# Designing a nanobody against a glyoxalase-family protein

A binder at this site must cover greasy side chains on a β-sheet while accommodating the polar groups among them and the charged loops alongside. Burying hydrocarbon is generally favorable, but taking water from a polar group is costly unless a new partner replaces it. The target is a glyoxalase/fosfomycin resistance/dioxygenase domain-containing protein from a Kiritimatiellaceae bacterium, and the binder is a 125-residue nanobody.

Target sequence: MKTMKKLSPMIPSTNMGMTKDFLVQSLGFSVVMDTPDYIITTIEGNDLHVVPSLSESPNEVSIYLEVYDVEEAWALYQRSHQKSDKVKPPFLQPYGMREFHVIIPYTNCLIFVGQKK

Starting nanobody: QVQLQESGGGLVQPGGSLRLSCAASGLRFSVYAFGWFRQAPGKEREFVAMITHVFGLTDYADSVKGRFTISRDNGKNTVYLQMDSLKPEDTAVYYCAADFLGGYGRYKPEDYDSWGQGTQVTVSS

In silico complex, binder last:
Amino acid sequence: MKTMKKLSPMIPSTNMGMTKDFLVQSLGFSVVMDTPDYIITTIEGNDLHVVPSLSESPNEVSIYLEVYDVEEAWALYQRSHQKSDKVKPPFLQPYGMREFHVIIPYTNCLIFVGQKK
Amino acid sequence: QVQLQESGGGLVQPGGSLRLSCAASGLRFSVYAFGWFRQAPGKEREFVAMITHVFGLTDYADSVKGRFTISRDNGKNTVYLQMDSLKPEDTAVYYCAADFLGGYGRYKPEDYDSWGQGTQVTVSS
């Protein structure tokens, strides 16, 4: 018997619109729902929910986004970022993933974008 | 602005121990990787140890493996280098360096965004 339908992280943001724009423009998400109190974005059936933060310093959370091609994900990220943000190009981790790390703006969420190698 | 201040250097006999500290301010400490580098007179700055941000993965120069331990305390915004079994060739100025969202395998000084002023370690009889 199936008991689970979907698991969707909810990340608090202090600027919902700017967080949404980053997910769309820099990581390739699409918008499913966009209201002042709740945003749903998705990429290939994987949802990220953006909710209002009650704090300027919300707790830190990390999300691993496993991709088929980390170099293509990196190229997309670079196209949208003309400002220096010093995000580093993909690097090989000792646990066998090639990945890069970005902070989702206006959140305390760290995204690992990685590919098994 | 990121500011790094090393401390804990000094004079020690061969076989002795020192613990270096690097106090960091002006940054979101938890998303920085850190490294220790050292520079002897007339030599280029060389890699000693590094620690990544989220998982605290570490690596060491071969010359210090098993003798030195890098660690971090996110609650105190401080990086440490425990140096045991010190040798005369460990004599150098030790620098702390910070690397925003740095990954594993960042062994070159140019990989690091910010630097401290250094602390002298002298190992002699």

All structures and outcomes here come from computation, not experiment. Numbering is sequential along each chain, without an antibody scheme, and residues belong to the binder unless labeled as the target's. Each mutant is built from and compared with the reference, the best design so far.

1. Y104M replaces a CDR3 tyrosine that rests on target P94. Checked in silico, it looks like a downgrade, and the reference stands. Methionine still reaches the proline, but L101 loses touch with target I103. A flexible chain may support this loop less well than a ring does.

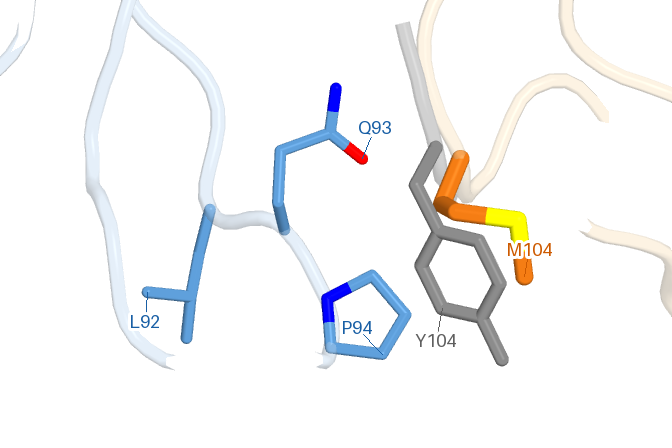
Y104M beside target L92, Q93 and P94, with the old side chain gray, the new one orange and target residues blue. Dashes in these pictures mark polar contacts in a single prediction; the description keeps to bonds found in a majority of the models.

2. H53N changes a CDR2 histidine that hydrogen-bonds to target H101 and lies against target H101 and L110. As a result, predicted affinity is gained, and this mutant becomes the reference. Asparagine keeps the hydrogen bond without the packing, while L101 picks up target V87. A smaller polar group probably lets neighboring residues settle more closely.

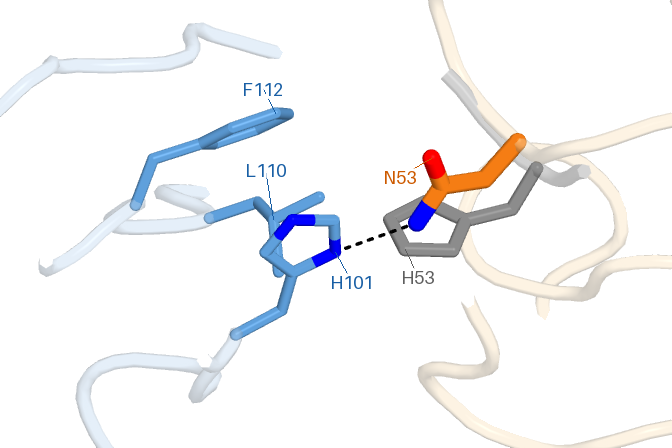
H53N with target H101, L110 and F112.

3. F55I and G103Y are made together. F55 in CDR2 leans on target F112, while G103 in CDR3 only grazes target F91 and Q93. Modelled binding rises, and both edits enter the reference. I55 contacts target Y95 and F112. Y103 lies against target K88, F91, Q93 and H101 and hydrogen-bonds to the backbone of target P89. Nearby, D113 switches its salt bridge from target K88 to K86. The tyrosine plausibly fills space that glycine left empty, although neither edit is tested alone.

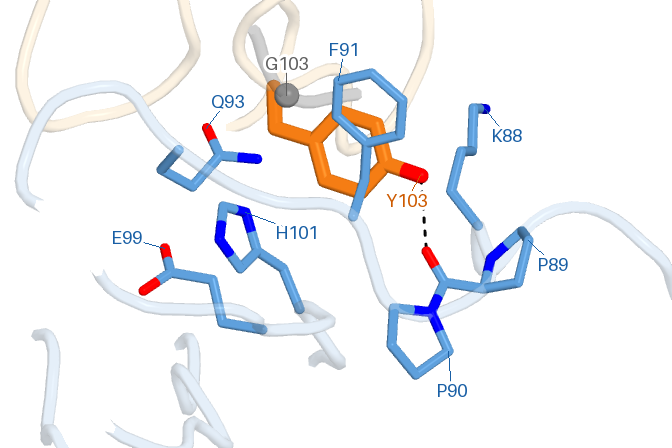
G103Y among target K88, P89, F91, Q93 and H101.

4. R28Q removes a CDR1 arginine that now touches target I103 and hydrogen-bonds to the backbone of target T107. The mutant is predicted to bind about the same, so R28 stays. Glutamine settles against target E60 and N108 instead. This apparently even trade suggests that a positive charge is not essential here.

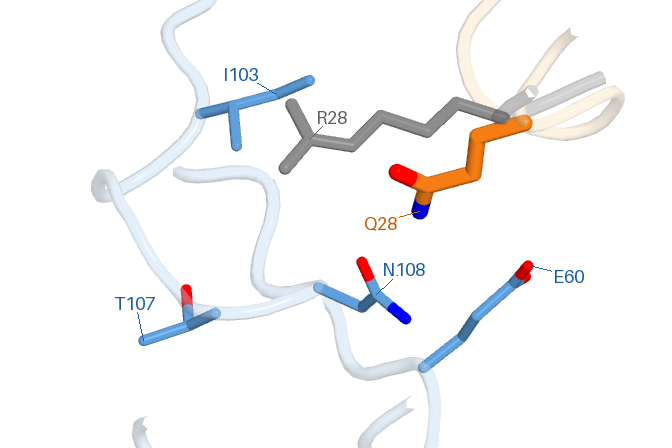
R28Q near target E60, I103, T107 and N108.

5. R28F, N53L, V54I and Y103V are combined. R28, N53 and Y103 hydrogen-bond to target T107, H101 and P89, respectively, and V54 touches target L110 and F112. In silico, this looks like a severe downgrade, and the reference is retained. The model cannot place the mutant reliably. Replacing polar groups with hydrocarbon may strand their target partners, but no single edit can be blamed.

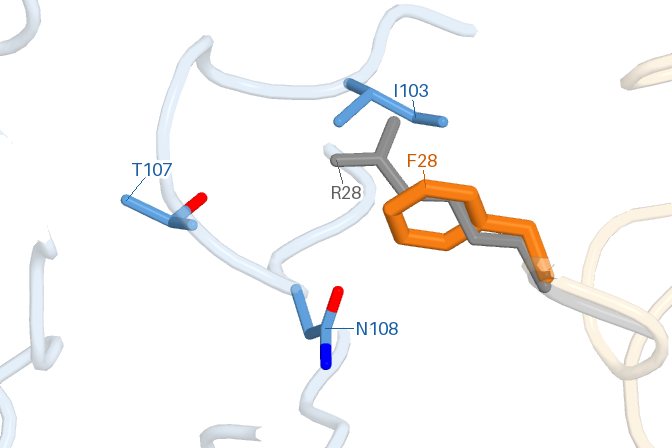
R28F near target I103, T107 and N108, with the mutant laid onto the earlier design's pose.

6. N53G deletes the side chain that hydrogen-bonds to target H101. Predicted affinity falls, so N53 remains. Glycine makes no lasting contact, and V31, L101 and Y103 lose their packing against target L110, V87 and Q93, respectively, though Y103 gains a backbone partner in target K88. Smallness alone seems insufficient at position 53, where the hydrogen bond may help align the surrounding loops.

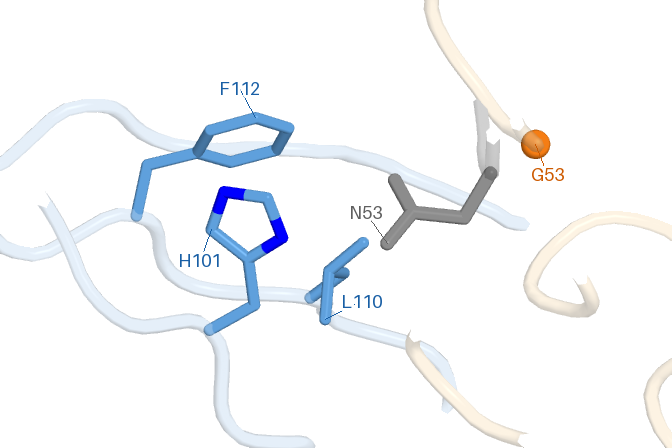
N53G with target H101, L110 and F112.

7. F100Y, Y103F, R106V and D113N all alter CDR3. F100 touches target K86 and I103, and its backbone hydrogen-bonds to target K88. Y103 bonds to target P89, R106 lies against the like-charged target K88, and D113 pairs with target K86. Binding drops sharply in the model, leaving the reference unchanged. Y100 keeps the packing but loses the backbone bond, F103 has no hydroxyl to offer target P89, and V106 and N113 disengage. Together, these losses probably loosen the grip on the target's lysine-bearing loop, outweighing any relief of charge repulsion.

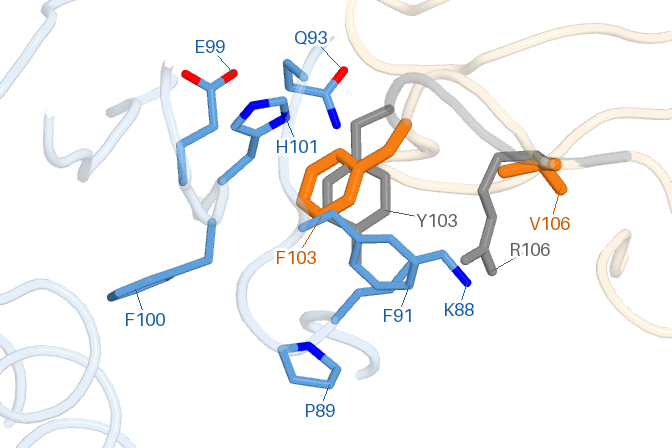
Y103F and R106V near target K88, P89, F91, Q93 and H101.

8. I55F, D99M, Y103E and Y104L come next. I55 touches target Y95 and F112, D99 forms a salt bridge with target K88, Y103 covers target F91 and its neighbors, and Y104 meets target Q93 and P94. The mutant is predicted to bind far worse and is discarded. No trustworthy pose emerges. Losing the salt bridge and substituting a carboxylate for a well-packed ring are both plausible causes.

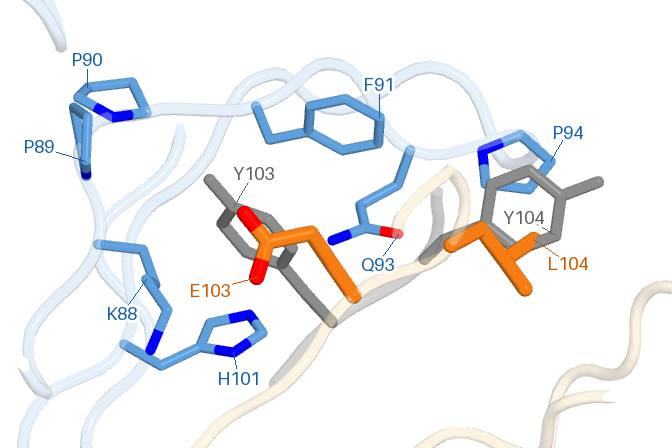
Y103E and Y104L near target K88, F91, Q93, P94 and H101.

9. L101Q puts an amide in place of a CDR3 leucine that contacts target V87 and I103. The computed result is a major downgrade, so L101 is kept. Glutamine still touches target V87 and bonds to the backbone of target H101, but contact with target I103 disappears, as does the D113 salt bridge. The new hydrogen bond apparently cannot repay the cost of burying a polar group among aliphatic side chains.

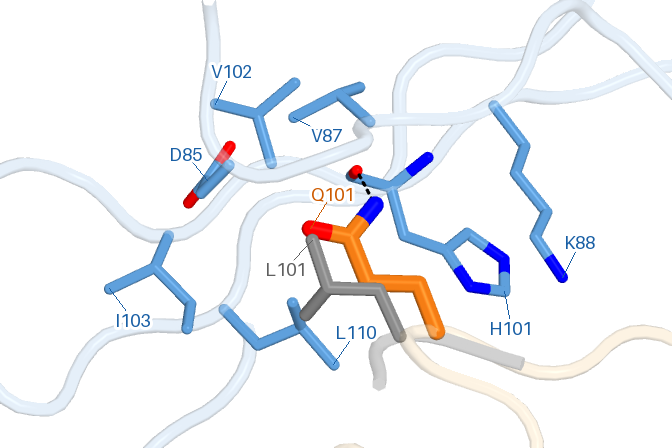
L101Q among target V87, H101 and I103.

10. R28K, S30W, T52S and Y104M span the three CDRs. R28 meets target I103 and T107, S30 hydrogen-bonds to target E60, T52 has no stable contact, and Y104 meets target Q93 and P94. Predicted affinity is gained, and the reference adopts all four edits. W30 spreads over target E60, V61, N108 and L110, and both it and K28 hydrogen-bond to target N108. K28 and M104 preserve the old contacts, while S52 stays unengaged. The broad indole is the likeliest contributor, but its effect is not isolated. Y104M was unfavorable alone in mutant 1 and may simply be carried along.

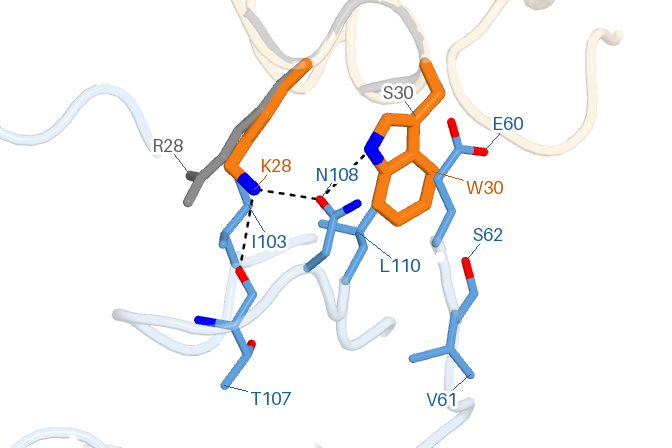
S30W and R28K beside target E60, V61, I103, T107, N108 and L110.

11. D99E and Y103L alter the aspartate paired with target K88 and the tyrosine that reaches target K88, P89, F91, Q93 and H101. Modelled binding drops, and neither edit is kept. E99 touches the lysine without forming a salt bridge, and L103 retains only target Q93 and H101. Keeping the charge or the hydrophobic character seems inadequate when length and shape change.

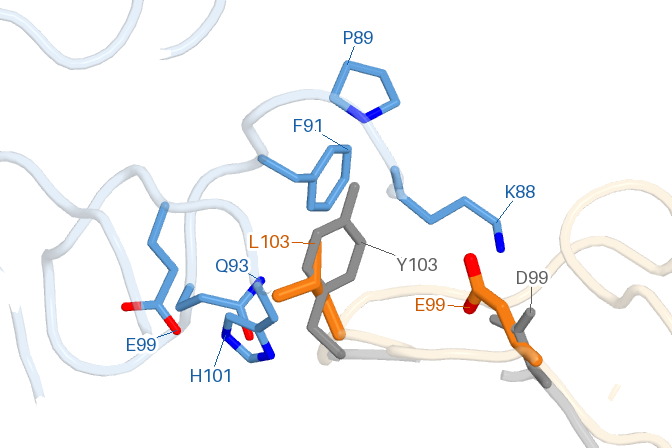
Y103L and D99E near target K88, P89, F91, Q93 and H101.

12. N53F exchanges the amide bonded to target H101 for an aromatic ring. The mutant is predicted to bind worse, so the reference holds. Phenylalanine contacts target H101, L110 and F112, but the hydrogen bond is gone, and L101 shifts from target V87 and I103 to target H101. As with histidine, bulk here may gain local packing at the expense of the fit elsewhere.

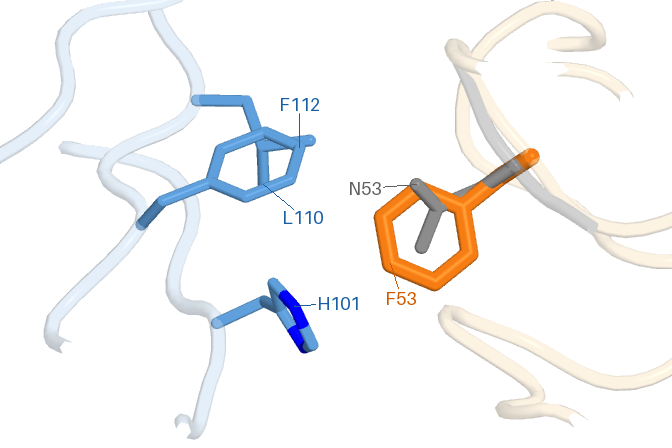
N53F with target H101, L110 and F112.

13. K28D, W30F, L57A and P109E are introduced together. K28 and W30 hydrogen-bond to target N108 and pack nearby, L57 in CDR2 touches target Y95, and P109 in CDR3 makes no persistent contact. In silico, this is a steep downgrade, and the edits are dropped. The binding geometry becomes too uncertain to interpret. An aspartate near target E60 could be repelled, and F30 lacks the indole's hydrogen-bond donor, but these explanations remain conjectures.

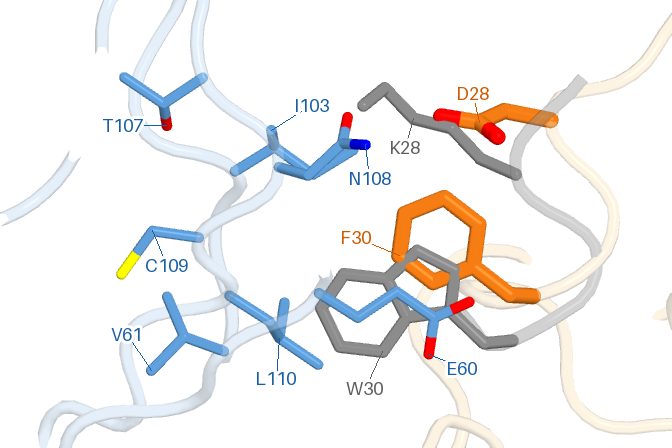
W30F and K28D near target E60, V61, T107, N108 and L110.

14. L101E places a charge where leucine meets target V87 and I103. Much of the predicted affinity is lost, and the reference is unchanged. Glutamate contacts target V102, I103 and L110 and bonds to the backbone of target I103, while K28 loses target I103 and W30 loses its hydrogen bond. As with glutamine, stripping water from a polar group probably costs more than the new contacts return.

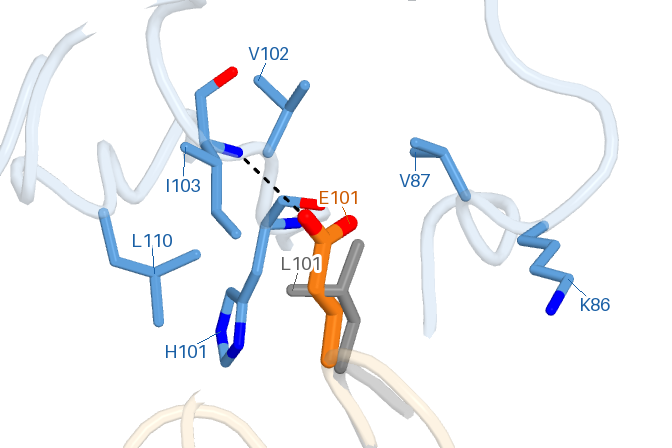
L101E among target V87, V102, I103 and L110.

15. I55V, L101E, Y103R and D113N are combined. I55 contacts target Y95 and F112, L101 contacts target V87 and I103, Y103 covers target K88 and F91, and D113 now only skims target K86 and K88. Binding falls steeply in the model, and the reference stays. No dependable complex is obtained. L101E is already damaging alone, and an arginine beside target K88 may add repulsion.

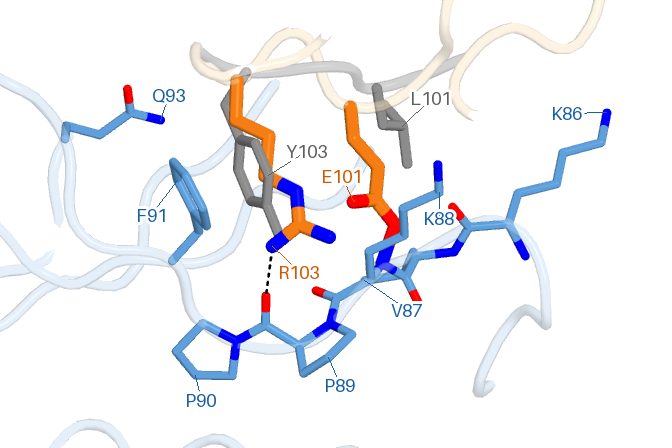
Y103R and L101E near target K86, V87, K88 and F91.

The best design is mutant 10, which carries R28K, S30W, T52S, H53N, F55I, G103Y and Y104M. It is predicted to bind far better than the starting nanobody, and its interface is modelled with confidence.

Final sequence: QVQLQESGGGLVQPGGSLRLSCAASGLKFWVYAFGWFRQAPGKEREFVAMISNVIGLTDYADSVKGRFTISRDNGKNTVYLQMDSLKPEDTAVYYCAADFLGYMGRYKPEDYDSWGQGTQVTVSS

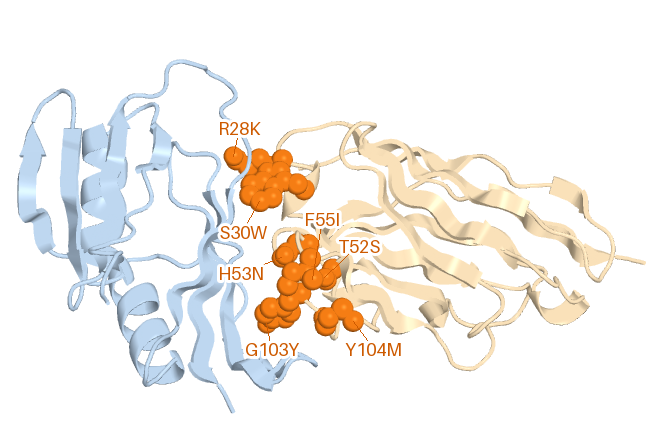
The whole final complex, with the target pale blue, the binder pale orange and side chains that differ from the start as orange spheres.

The predictions favor hydrophobic coverage secured by well-placed polar groups. Single edits give the clearest guidance: position 101 prefers nonpolar leucine against target V87 and I103, and position 53 prefers compact asparagine bonded to target H101. Combined edits support tyrosine at 103, covering target F91 and reaching the P89 backbone, and tryptophan at 30, beside target V61, N108 and L110. The favored design also keeps D99 paired with target K88, F100 against target K86 and I103, and aliphatic residues at 54, 55 and 57 over target F112 and Y95. Position 28 appears tolerant of long polar side chains. The predictions argue against glutamine or glutamate at 101 and against glycine or a bulky ring at 53. Less certainly, they discourage replacing Y103 or disturbing the polar contacts with the target's K86–P89 loop.